Antibody variants against an ASCH domain-containing protein

The target is an ASCH domain-containing protein, with this sequence: MPKLAISVRQPWAWAIVHAGKSVENRSWKKGNPGLKFRGECCVHASKGMTRAEYEDAADFMATLGVTCPAPGDLQRGGIIGITTVADIVTELDSRWFFGPKGLLLRDTRPVDFIPSVGALGFFEWKPTPAESVEAAPKWLQPQPKADQPQPSFQLQLFGSQND

The starting antibody Fv, with heavy (H:) and light (L:) chains each numbered sequentially, is: VH: EVQLVQSGAEVKKPGSSVKVSCKASGGIFSKDLISWVRQAPGQGLEWMGVIIPLFGRLNYAQKFQGRVTITADESTSTAYMELSSLRSEDTAVYYCARMKYGAYGPYSWGQGTLVTVSS VL: NFMLTQPHSVSESPGKTVTISCTRSSGDFNFYYIQWYQQRPGSAPTTVIYEADERPSGVPDRFSGSIDSSSNSASLTISGLKTEDEADYYCQSMKIPLLIYVFGGGTKLTVL

All structures and effects described here are computed, and none has been confirmed by experiment.

The first mutant combines L:D28→K in CDR-L1 with L:E51→D in CDR-L2, and predicted affinity stays about the same. L:28 has no stable contact with the target under either charge. The shorter L:D51 keeps the backbone hydrogen bond to target K29 and adds a salt bridge to it in a shifted pose, but the pair brings no net benefit. The starting design remains the parent sequence, the best so far and the basis for the next mutant.

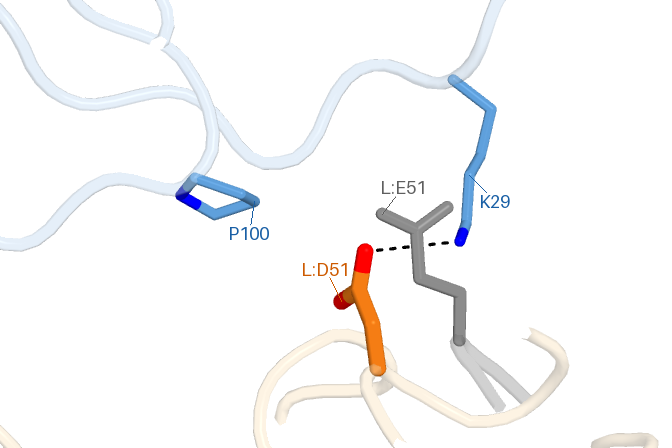
L:E51→D beside target K29 and P100, with the old side chain gray, the new one orange and target residues blue. These views use one predicted model apiece and draw its polar contacts as dashes; a bond that most other predictions lack is treated as absent in the text.

Making H:K31→R in CDR-H1 together with H:G102→L and H:Y104→L in CDR-H3 is expected to hurt badly. In the parent sequence, H:K31 forms a salt bridge with target D93, H:G102 grazes the target loop from F97 to P100, and H:Y104 rests against target F98 and hydrogen-bonds to its backbone. The mutant cannot be placed reliably on the target. Leucine may crowd the loop where glycine fits, though the three effects cannot be separated.

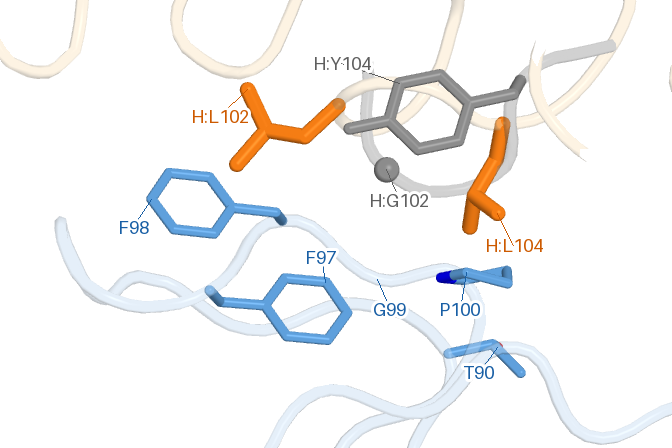
H:G102→L and H:Y104→L with target T90 and F97 to P100.

H:A103→G, in CDR-H3, is predicted to be tolerated, with no real gain or loss. Removing the methyl group ends a glancing contact with target P100, and the pose shifts. That contact appears to matter little, and the parent sequence keeps its alanine.

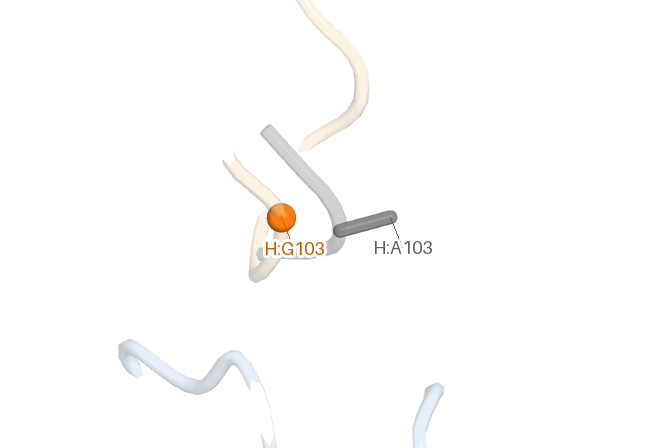
A close view of H:A103→G.

At the neighboring position, H:Y104→F leaves predicted affinity essentially unchanged. Without its hydroxyl, the ring loses the hydrogen bond to target F98 and packs against target P100 instead, as does L:Y33 in the adjusted pose. The new packing may offset the lost bond. The mutation is not kept.

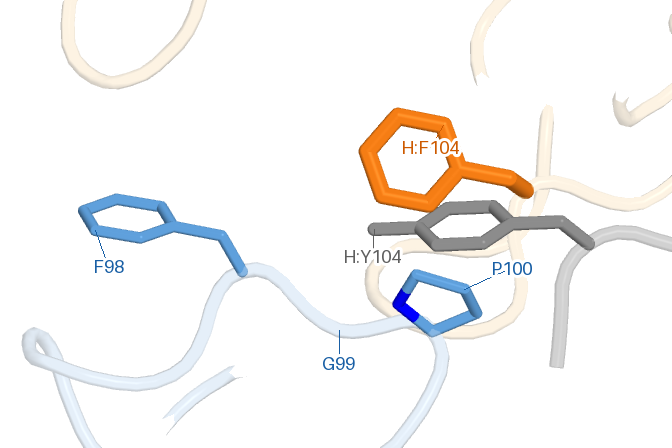
H:Y104→F with target F98, G99 and P100.

With H:Y104→R plus the CDR-L1 mutations L:F29→M and L:Y32→T, predicted affinity falls sharply. The pose moves, and arginine trades the contacts with target F98 for packing against target T90 and P100, bringing its positive charge near target K101. L:T32 still lies against target S27 and P100 and gains a hydrogen bond to S27, while L:29 makes no lasting contact in either form. Charge repulsion is a plausible cause, although the light-chain changes may contribute.

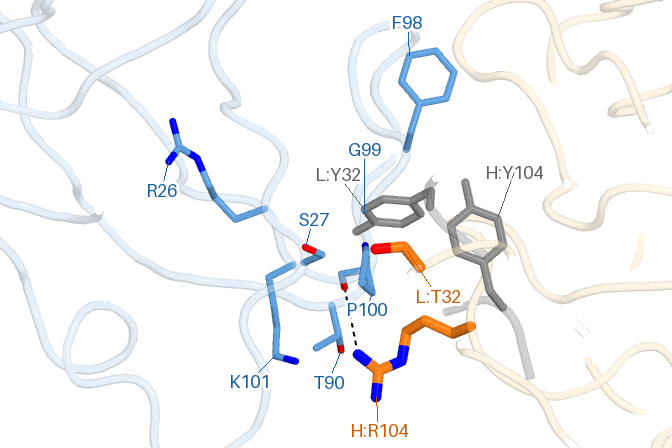
L:Y32→T and H:Y104→R with target residues including S27, T90, F98, P100 and K101.

Pairing H:Y101→L in CDR-H3 with L:K95→Y in CDR-L3 is predicted to be severely damaging. In the parent sequence, H:Y101 hydrogen-bonds to the backbone of target F97, and L:K95 forms a salt bridge with target D56. Leucine has no hydroxyl and tyrosine no positive charge, so both interactions are probably lost, but there is no trustworthy model of this complex to inspect.

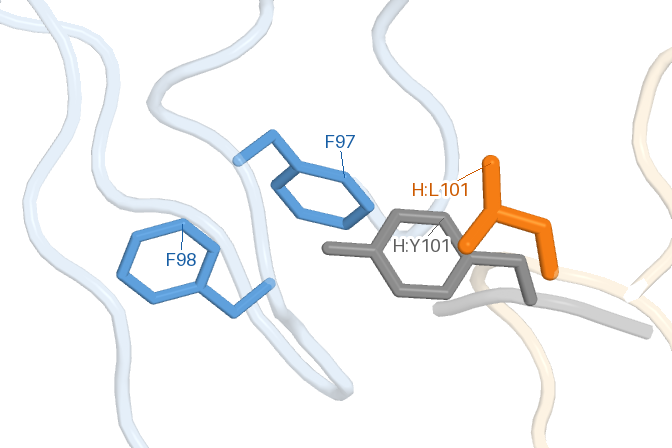
H:Y101→L near target F97 and F98, with the mutant laid onto the pose of the parent sequence.

The combination of H:I52→L in CDR-H2 and H:Y104→V is favored by the calculation. H:52 has no stable target contact before or after. Valine gives up the tyrosine's contacts with target F98 and only brushes target T90, but in the shifted pose H:Y101 gains packing against target F97. The benefit may come from this resettling, and neither mutation can be credited alone. Both enter the parent sequence.

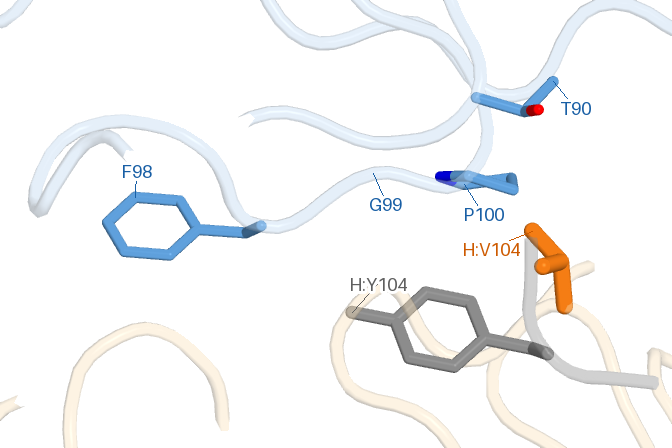
H:Y104→V with target T90, F98, G99 and P100.

On this background, H:K100→E in CDR-H3 is expected to hurt. Lysine lies against target E91 and forms a salt bridge with it, whereas glutamate finds no steady partner. The pose shifts, and L:P97 also loses its packing against target D56. As a single mutation, this is good evidence that the model prefers a positive charge to a negative one opposite E91, and lysine stays.

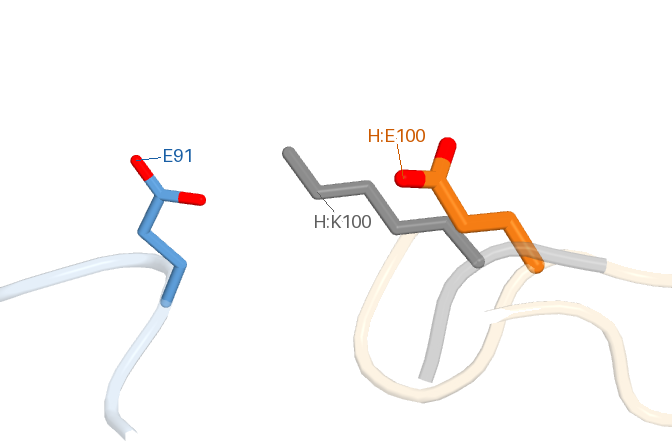
H:K100→E with target E91.

When H:K31→R is combined with L:Y32→K, predicted affinity falls. In the altered pose, arginine extends the salt bridging from target D93 to E91 as well. However, L:Y32 in the parent sequence hydrogen-bonds to the backbone of target S27 and packs against S27 and K29, and lysine keeps only the S27 packing. Those losses may outweigh the added salt bridge.

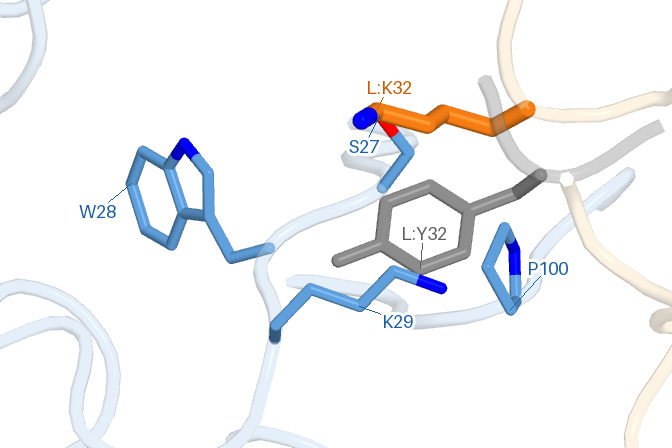
L:Y32→K with target S27, W28, K29 and P100.

A mutant carrying H:V104→Y and H:Y107→D in CDR-H3, with L:I34→V in CDR-L1, is predicted to be advantageous. Where valine only skims target T90, the restored tyrosine hydrogen-bonds to the backbone of target G99 and packs against G99 and P100, a different seat from its original one on F98. Neither H:107 nor L:34 holds a steady contact before or after.

As the pose changes, H:L54 settles against target D93, H:Y101 gains a hydrogen bond to the backbone of target S94, and L:Y33 moves its hydrogen bond from the backbone of target G99 to that of S27. L:Y32 loses its packing against target S27 and K29. The mutations at H:107 and L:34 may reposition the loops so that tyrosine fits better. All three are carried into the parent sequence.

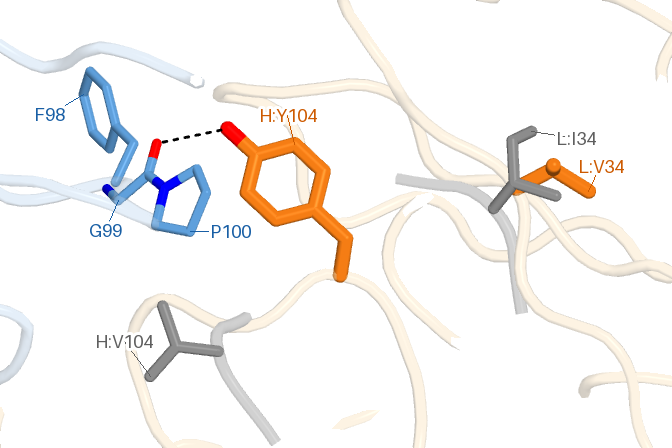
H:V104→Y and L:I34→V with target F98, G99 and P100, the earlier binder laid onto the new pose.

L:Y33→W in CDR-L1 with L:D53→P in CDR-L2 is strongly disfavored by the calculation. In a shifted pose, tryptophan keeps the packing against target S27 and K29 and reaches P100, but loses the hydrogen bond to S27. Proline replaces a salt bridge to target K29 with a faint touch and may also constrain its own loop. Extra aromatic surface apparently cannot make up for these polar losses.

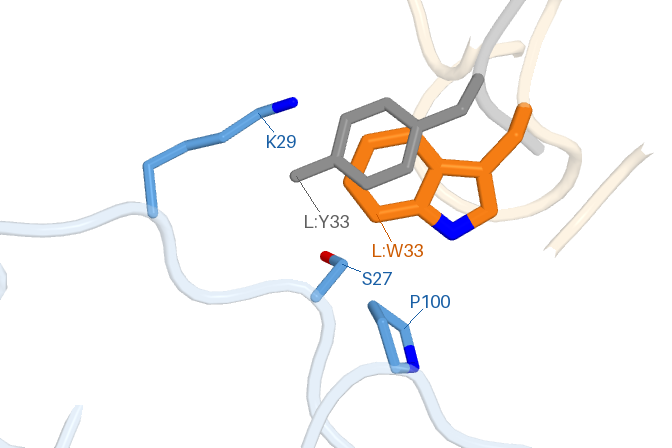
L:Y33→W with target S27, K29 and P100.

Introducing H:K31→R and H:L33→I in CDR-H1 alongside L:I96→G in CDR-L3 makes predicted affinity fall steeply. In the parent sequence, H:K31 packs and pairs with target D93, H:L33 has no stable contact, and L:I96 rests on target F98. The mutant yields no dependable pose. Stripping the hydrophobic side chain from L:96 is a reasonable suspect, but that mutation is not tested alone.

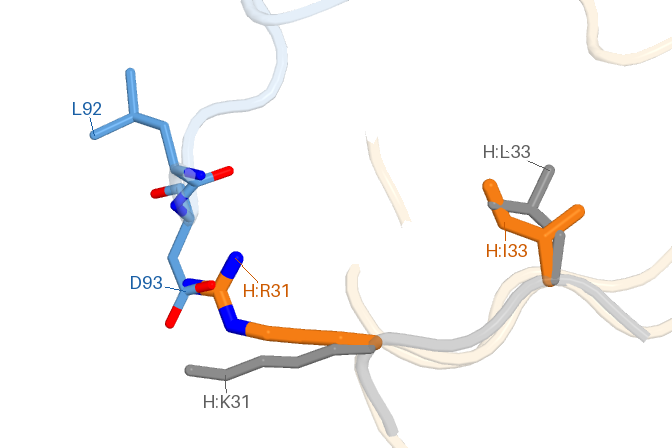
H:K31→R and H:L33→I near target L92 and D93, with the mutant laid onto the pose of the parent sequence.

The single mutation L:Y33→N is expected to help. Tyrosine's hydrogen bond to target S27 and its packing against S27 and K29 disappear, and asparagine makes no lasting contact in their place. Meanwhile the pose shifts and L:Y32 regains packing against target K29. The contacts alone do not explain the gain, though a smaller residue may let its neighbors sit better. Asparagine joins the parent sequence.

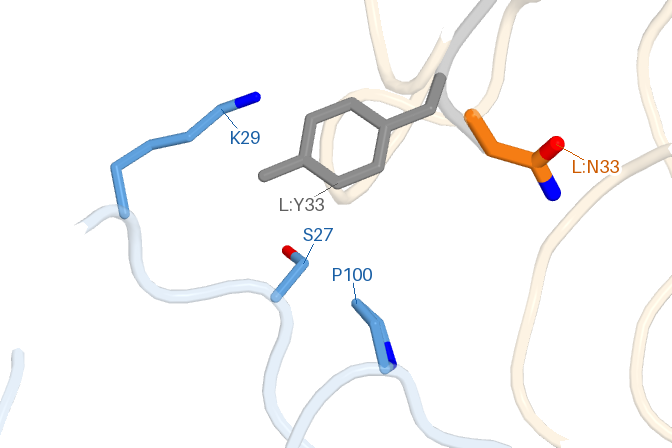
L:Y33→N with target S27, K29 and P100.

Combining H:K31→R with L:F31→S and L:N33→Y in CDR-L1 is predicted to be damaging. With the pose shifted, arginine again bridges to target E91 and D93 but lacks lysine's packing against D93. L:S31 loses the backbone hydrogen bond that L:F31 makes to target S27, and the returning L:Y33 finds no stable contact. Undoing the asparagine probably contributes, and the parent sequence stands.

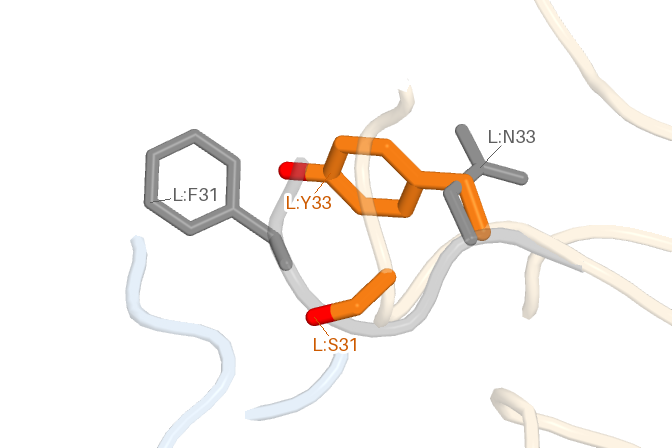
L:F31→S and L:N33→Y, with the earlier binder laid onto the new pose.

The best design of the series therefore differs from the start by H:I52→L, H:Y107→D, L:I34→V and L:Y33→N. Its predicted affinity is far higher, and its interface is modelled with confidence. Its sequence is: VH: EVQLVQSGAEVKKPGSSVKVSCKASGGIFSKDLISWVRQAPGQGLEWMGVILPLFGRLNYAQKFQGRVTITADESTSTAYMELSSLRSEDTAVYYCARMKYGAYGPDSWGQGTLVTVSS VL: NFMLTQPHSVSESPGKTVTISCTRSSGDFNFYNVQWYQQRPGSAPTTVIYEADERPSGVPDRFSGSIDSSSNSASLTISGLKTEDEADYYCQSMKIPLLIYVFGGGTKLTVL

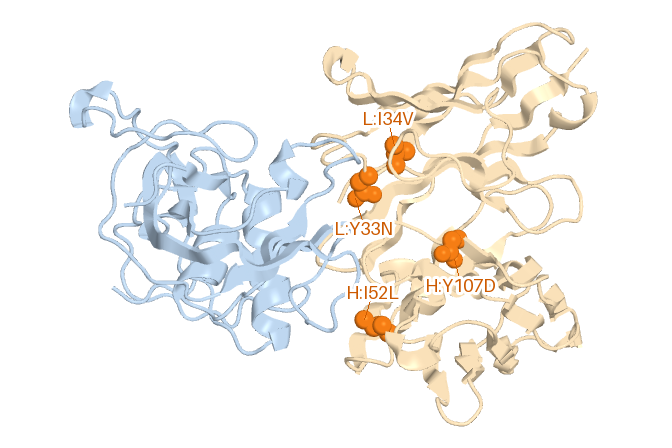
The whole final complex, with the target pale blue, the binder pale orange and side chains that differ from the start as orange spheres.

Against this target, the predictions favor matched charges around a hydrophobic patch. Lysines at H:31, H:100 and L:95 meet target D93, E91 and D56 respectively, while the acidic L:E51, L:D53 and L:E54 gather around target K29. The nonpolar L:I96, L:P97 and L:L98 together cover target W12, F60, F98 and L155, with H:R57 also against F60. Along the target loop from D93 to P100, H:L54 and H:F55 supply packing, and the tyrosines H:Y101 and H:Y104 combine packing with hydrogen bonds to the backbone. L:F31 and L:Y32 engage target S27 and K29. Many of these roles rest on modelled contacts alone, with H:K100 the best supported.

The predictions also favor asparagine over a large aromatic at L:33, and designs carrying H:L52, H:D107 and L:V34. None of these touches the target steadily, so any benefit probably comes through loop positioning. H:104 accepts tyrosine, phenylalanine or valine in the backgrounds tried. The clearest thing to avoid is an acid at H:100. Combined mutants also caution against bulk at H:102, a positive charge at H:104, and giving up H:Y101, L:F31, L:Y32, L:D53, L:K95 or L:I96. Arginine at H:31, never tested alone, appears only in disfavored mutants, even where it adds a salt bridge.